Engineer: The binder covers two neighbouring surfaces of a thermonuclease family protein from Hyphomicrobiales: a leucine-rich helix near the N-terminus, and a patch mixing charged and nonpolar side chains further along the chain.

The target is: MKYSAKIICETITCLSKPIDTPLFRHLSVAASLAALLSLLPSVEANASPWPICGAERRITCVVDGDTFWQDRVKYRIADIDAPESGERAQCEDERILAGLATQRLKELLDSGGVQLKSLNRKDRYGRVLVRVFTNSGDVSPQMISEGLAAPFGKPDRGRWCRS

The starting binder, 86 residues with three helices, is: QDPGKYQKIVRTFVKARKVYKKLIKEVKKGNKDTDKLWDELNSLMKELVKLISKMNSPASRRLVAPLILELYELIQELFDAVDANQ

A model of the two together, with the target as the first chain:
Amino acid sequence: MKYSAKIICETITCLSKPIDTPLFRHLSVAASLAALLSLLPSVEANASPWPICGAERRITCVVDGDTFWQDRVKYRIADIDAPESGERAQCEDERILAGLATQRLKELLDSGGVQLKSLNRKDRYGRVLVRVFTNSGDVSPQMISEGLAAPFGKPDRGRWCRS
Amino acid sequence: QDPGKYQKIVRTFVKARKVYKKLIKEVKKGNKDTDKLWDELNSLMKELVKLISKMNSPASRRLVAPLILELYELIQELFDAVDANQ
């Protein structure tokens, strides 16, 4: 009786070592990816009033997370700093965040009801300084709370690169 | 609102991408001692599921969709490397 129970227990333990098998680890990674893919929304092809700016003559488009064009005028959102893209990025995290910030500003502007409150001045680069309001509210606190922008005037070169 | 939610997602994604690339390289070398890398990758992928599943809107999930699609490409490359080195 005890020998039979012990033999059964040891056999079950040997057969139930899934954590050491390569198949279990592969299946676990695959399952996590499948979960992520299931969270993706349907793709919708929508006309956008604010496309991302390309190489062509700029009329109305988004440059980055704090800069956009409307009706051939270049605007700067006065109270935020967005992560830098390209070679100006201090790390890969910042580069990716810059892309997300650009797309997020585009989505906020595309939500409609865009109102620009001018500060009635330009910065040293000739951009018109503004606060931006949409149907989703004030753009600046939304971008800051989401971690896609920081308050303007607080320099911190490594802020996007801390783990 | 959880401040810096995209920062945490991006940090975790960048770590996962590094582990994917290292694991692909080690598998292509024929290294059989990769369990630690597999365990680290599984932990990072589960963290991404947790972080992204907390997003309440389709717009937020659309924003990170390119990151998820890059992970899809990386896992395909990893499994191709595993299959080639059986």

Analyst: All structures and binding outcomes here are computed, not measured. Each design makes swaps in the template, meaning the best binder so far, and is compared with it.

Engineer: What is the expected outcome of F13Y with M45Y?

Analyst: Probably weaker binding. In helix 1, Y13 keeps phenylalanine's contact with target I96. In helix 2, Y45 adds target V29 to methionine's S32 and L33, but binder L41 loses V29. Crowding or a poorly placed hydroxyl could be responsible.

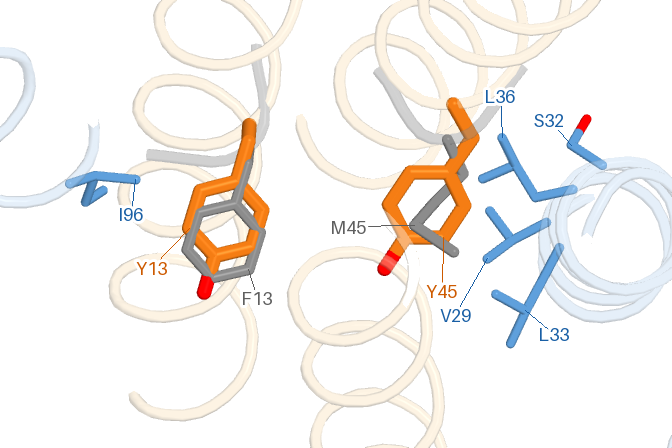
M45Y and F13Y beside target V29, S32, L33 and I96, with old side chains gray, new ones orange and target residues blue. Each close-up shows one of several predicted models, with close polar atoms joined by dashes; only those that persist from model to model count as bonds in the text.

Engineer: Do G4P, Y6H and R11D loosen the hold?

Analyst: Yes, the predicted hold is reduced. In helix 1, P4 loses glycine's faint contacts, and H6 hydrogen-bonds to the backbone of target E146 but gives up L100. D11 replaces a salt bridge to target D93 with like charges close together, a plausible penalty.

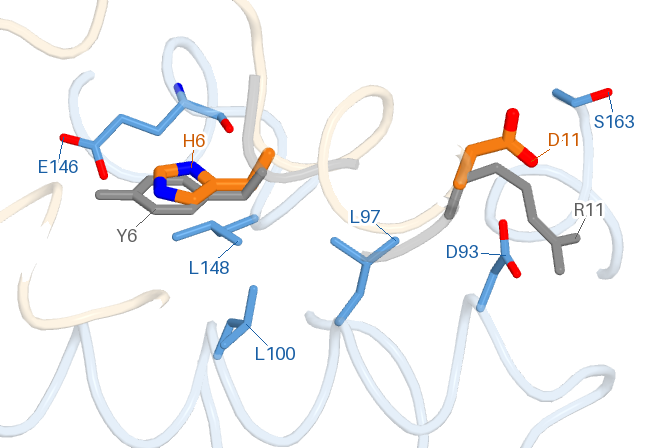
Y6H and R11D near target D93, L100, E146 and L148.

Engineer: Should the design with M45I and L63N bind worse than the template?

Analyst: No, it should bind about the same, so the template stays. I45 shifts from target L33 to L36, keeping S32. In helix 3, N63 trades leucine's packing against target L100, Q103 and R104 for a hydrogen bond to the L100 backbone. A gain and a loss might cancel.

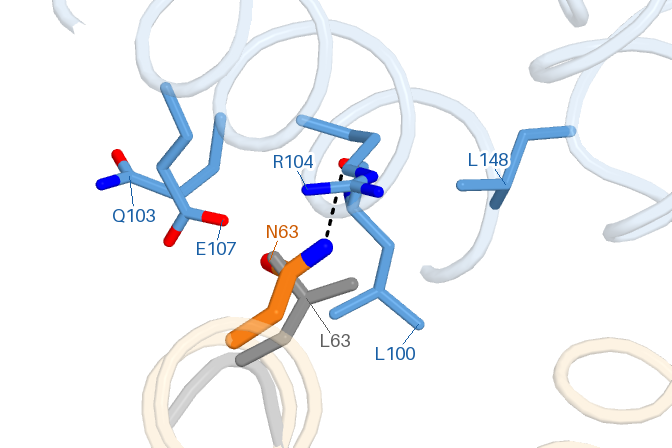
L63N beside target L100, Q103 and R104.

Engineer: What should we expect from R61Q, L63I and I68P, all in helix 3?

Analyst: Probably diminished binding. Q61 loses arginine's hydrogen bond to the backbone of target L39, while I63 adds target E107. P68 keeps only L36 of the target leucines 36, 37 and 40. Proline also disrupts helices, making it a likely culprit, though it isn't tested alone.

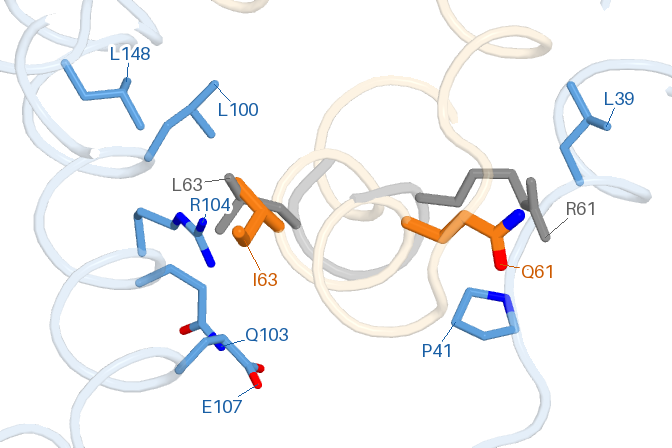
L63I and R61Q near target L39, P41, L100 and E107.

Engineer: Do Q1H and L48A weaken the grip?

Analyst: No, the modelled grip is about the same. Neither terminal residue holds the target steadily, and A48 in helix 2 still reaches target L36, so leucine's bulk seems dispensable there.

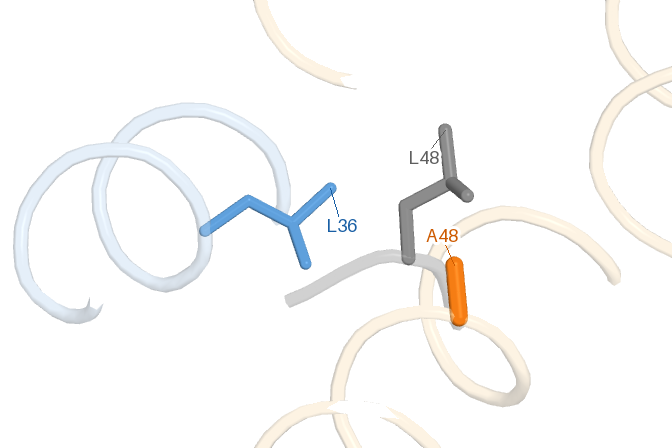
L48A beside target L36.

Engineer: Should G4E with Y72A bind worse than the template?

Analyst: No, it should bind better, and it becomes the template. E4 makes no lasting contact, and A72 in helix 3 keeps target L33 but loses L37. Binder R11 gains a hydrogen bond to the backbone of target R162. The contacts don't clearly explain the gain; perhaps glutamate steadies helix 1, or alanine lets the helices sit closer.

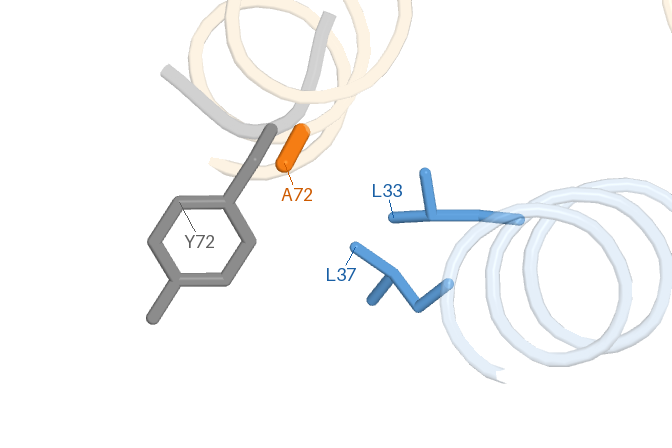
Y72A beside target L33 and L37.

Engineer: What is the likely effect of P3T, L63Y and F79L?

Analyst: Much weaker predicted binding. T3, in the opening loop, loses a backbone hydrogen bond with target G147. Y63 moves off target L100 toward E107, and L79 in helix 3 keeps target H26 but loses A30. All three surrender something, so the blame can't be divided.

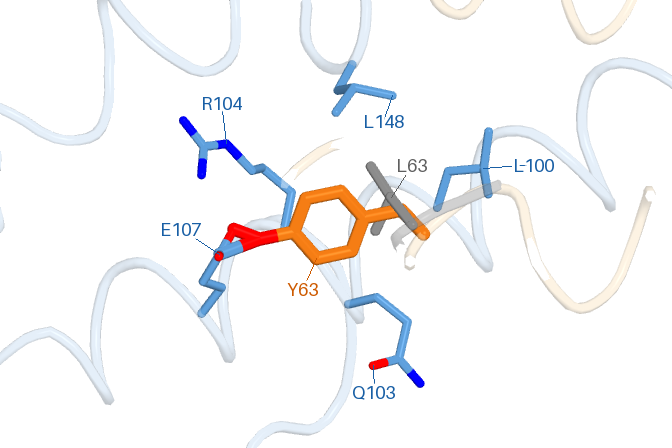
L63Y beside target L100, Q103, R104 and E107.

Engineer: Do Y6H and Q7L reduce the hold?

Analyst: Yes, the predicted hold falls sharply. H6 again bonds to the backbone of target E146 and loses L100, while L7 only grazes target L97, which glutamine rested against. Both designs with Y6H fare worse, suggesting that tyrosine's longer reach matters.

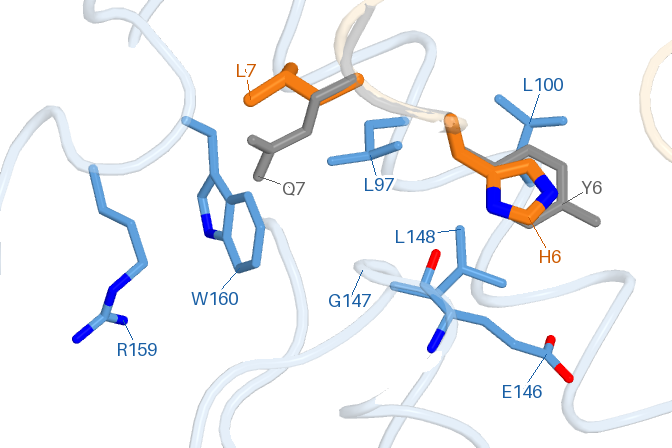
Y6H and Q7L near target L97, L100, E146 and L148.

Engineer: Should N42H with L71D bind worse than the template?

Analyst: Yes, it should be worse. In helix 2, N42 hydrogen-bonds to target S28 and the backbone of R25 and V29; histidine merely touches S28. D71 puts a charge in helix 3 where leucine brushed target L36, which may be costly too. Binder R17 also loses its salt bridge to target E92.

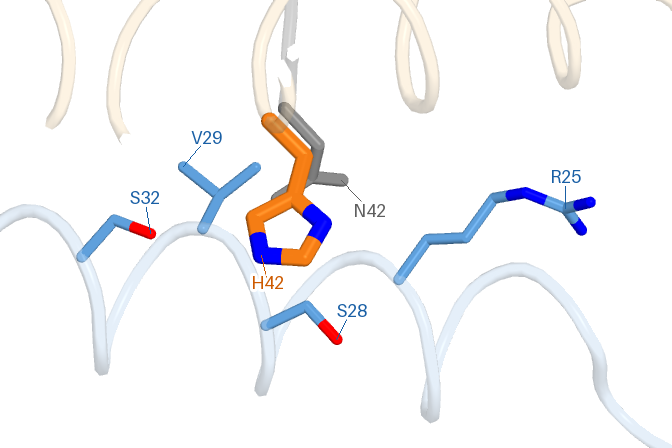
N42H beside target R25, S28, V29 and S32.

Engineer: What is expected of R11Q, R61N and I75V?

Analyst: Probably unchanged binding. Q11 keeps the hydrogen bond to the backbone of target R162, N61 makes one to that of target L39, and V75 in helix 3 still meets target V29 and L33. Shorter side chains seem able to do these jobs.

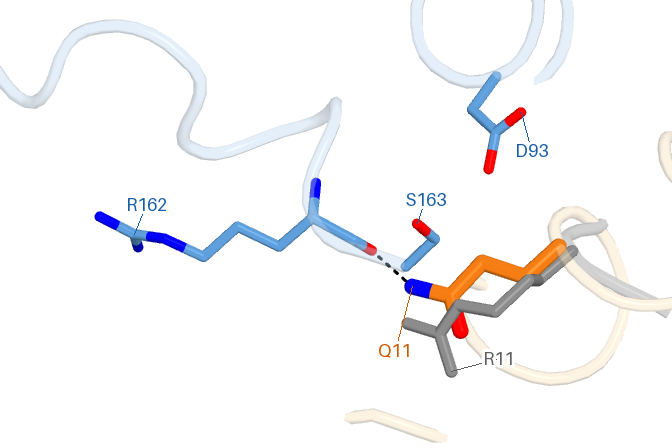
R11Q near target D93, R162 and S163.

Engineer: Do M45I, S53A and P58D loosen the hold?

Analyst: No, the predicted hold becomes firmer, and this is the new template. I45 again trades target L33 for L36, and binder N42 moves its hydrogen bonding to target S32. A53 in helix 2 settles against target L39, which serine only skimmed, and D58 in helix 3 keeps target P41. Better nonpolar fit may help, but M45I brought no gain alongside L63N, so the credit stays with the group.

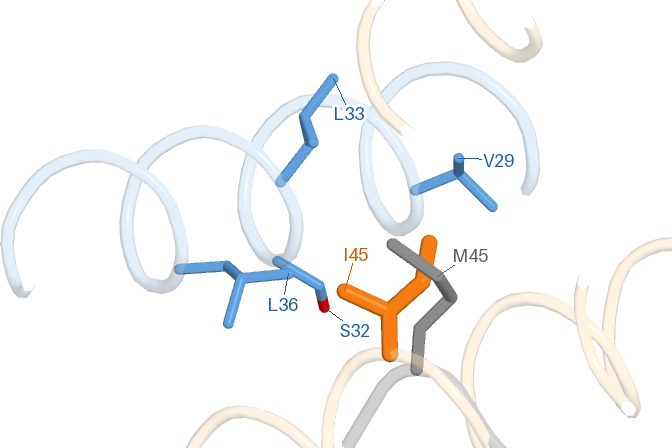
M45I beside target S32, L33 and L36.

Engineer: Should R11H with R62L bind worse than this template?

Analyst: No, it should be comparable. H11 keeps target S163 and adds a hydrogen bond to D93. L62 in helix 3 keeps target P41 and adds V43. The extra contacts bring no evident advantage.

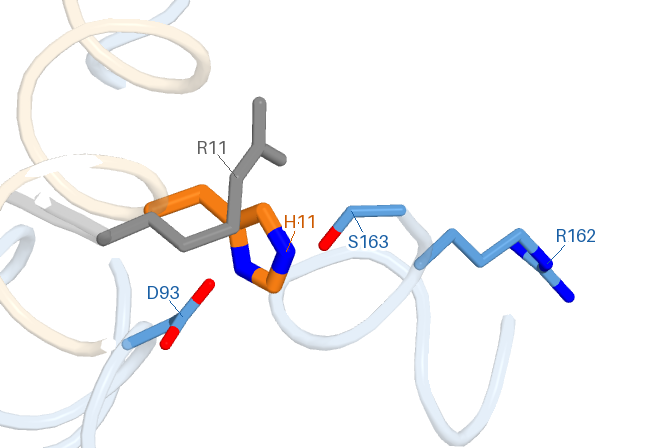
R11H near target D93, R162 and S163.

Engineer: What do P3E, I45M and R61K do?

Analyst: They probably weaken binding greatly. E3 gains a backbone hydrogen bond with target G147, but K61 loses the one to target L39. M45 returns from target L36 to L33, and binder N42 switches back from target S32 to S28. That fits a preference for isoleucine at 45 without isolating it.

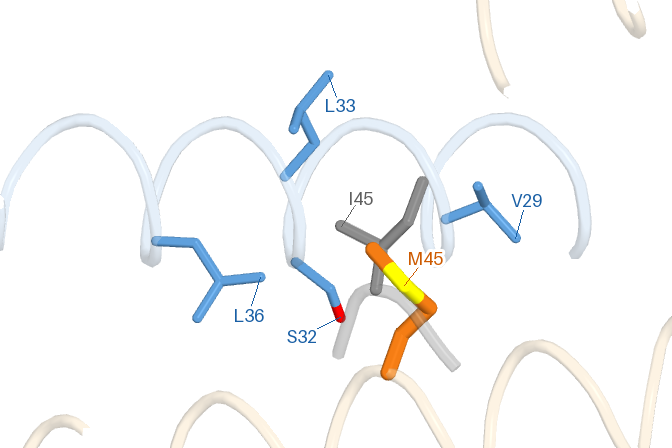
I45M beside target S32, L33 and L36.

Engineer: Do A72N and F79Y weaken the grip?

Analyst: No, the computed grip hardly changes. N72 touches target L33 and L37, as alanine does in this template. Y79 gives up packing against target V29 and A30 but hydrogen-bonds to the backbone of H26 and A30, perhaps an even trade.

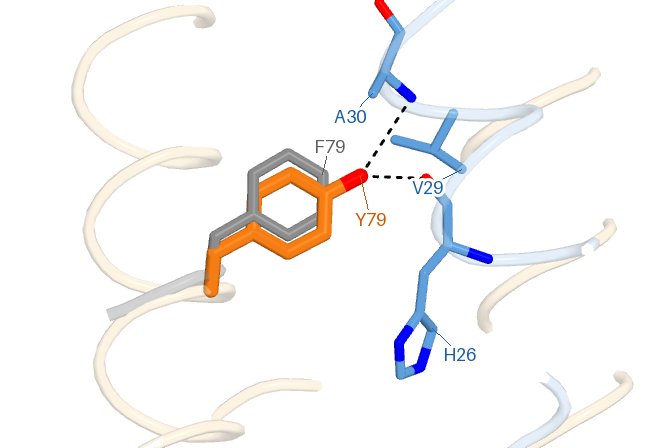
F79Y beside target H26, V29 and A30.

Engineer: Should Q7H with D35G bind worse?

Analyst: No, it should roughly match the template. H7 keeps target L97 and adds packing and a hydrogen bond with W160. G35 in helix 2 loses the salt bridge to target R25, so the swaps could offset each other.

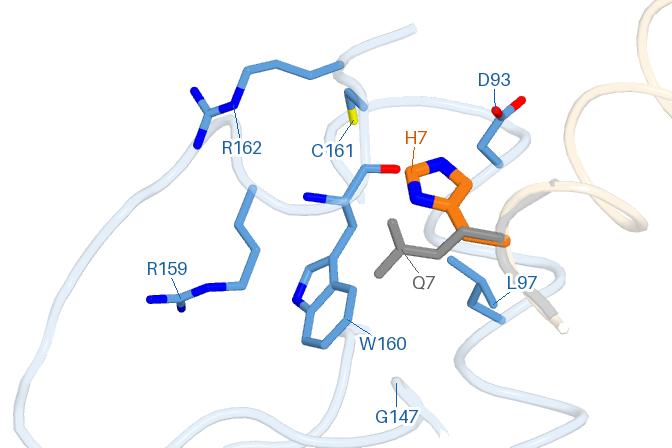
Q7H beside target L97 and W160.

Engineer: What is expected when D35G comes with V10I instead?

Analyst: Probably unchanged binding. I10 in helix 1 meets target D93, I96 and L97, just as valine does. Losing the D35 salt bridge again has no net cost, perhaps because binder D39 also pairs with target R25.

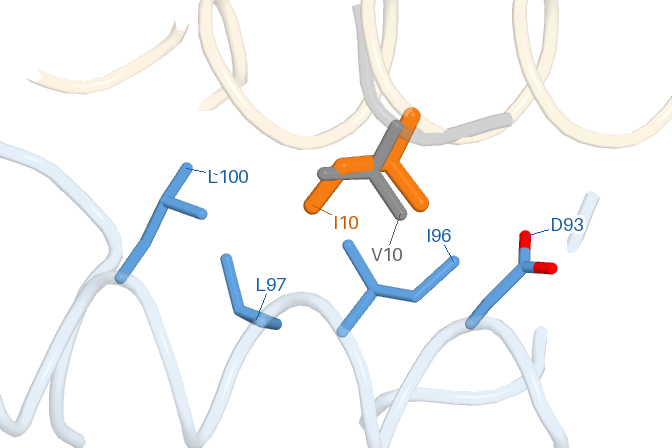
V10I beside target D93, I96 and L97.

Engineer: Do R11H and I52V reduce the hold?

Analyst: No, the predicted hold is essentially unaffected. H11 again bonds to target D93, and V52 in helix 2 keeps target L39 and adds L36. Either branched side chain seems to suit those leucines.

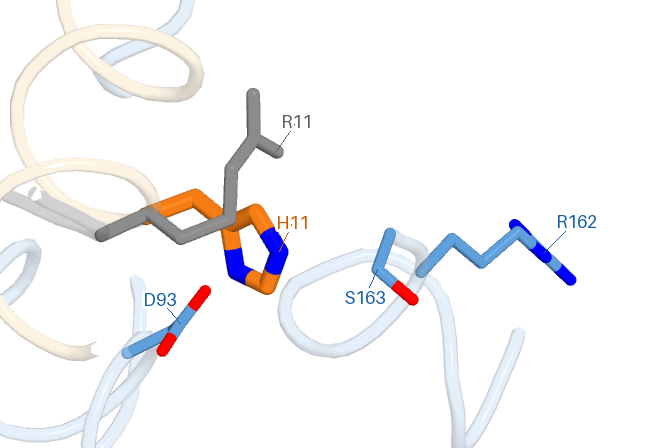
R11H beside target D93 and S163.

Engineer: Should Q1R, I68V and F79W bind worse than the template?

Analyst: No, they should bind about as well. R1 is as peripheral as glutamine, and V68 keeps target L36 and L40. W79 keeps target H26, V29 and A30 and adds a hydrogen bond to H26, so a larger ring apparently fits.

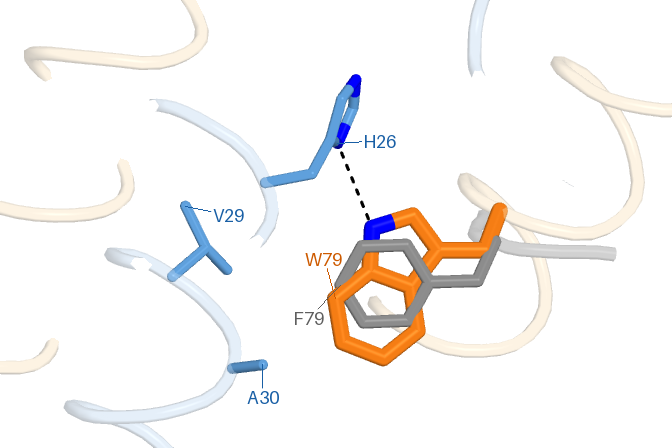
F79W beside target H26, V29 and A30.

Engineer: Which design is best overall?

Analyst: The template carrying G4E, M45I, S53A, P58D and Y72A. It is predicted to bind far better than the starting design, with a confidently modelled interface.

Its sequence is: QDPEKYQKIVRTFVKARKVYKKLIKEVKKGNKDTDKLWDELNSLIKELVKLIAKMNSDASRRLVAPLILELAELIQELFDAVDANQ

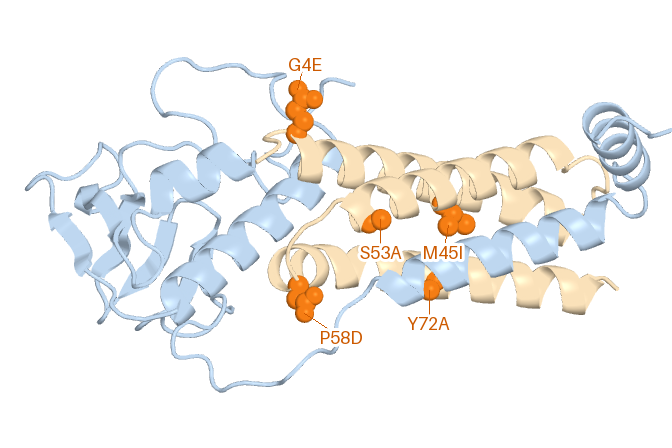
The final complex, with the target pale blue, the binder pale orange and side chains that differ from the start as orange spheres.

Engineer: So what does this target want from a binder?

Analyst: Swaps come in groups, so each preference is an inference. Along the target's leucine-rich helix, from V29 to L40, the predictions favor compact nonpolar side chains: I45, A53, and isoleucine or valine at binder positions 52, 68 and 75. Binder position 72 does well with alanine or asparagine, 79 with an aromatic ring near target H26, and 42 with asparagine for hydrogen bonding.

On the other patch, they favor binder Y6 against target L100 and L148, glutamine or histidine at 7, and valine or isoleucine at 10. Binder L63 stays against target L100, and R17 pairs with target E92. Position 11 accepts arginine, glutamine or histidine.

They argue against aspartate facing target D93, proline at binder position 68 and charge at 71. Histidine at 6 or 42, tyrosine at 45 or 63 and leucine at 7 or 79 also appear only in designs predicted to bind worse. An added hydrogen bond alone is no reason to expect a gain.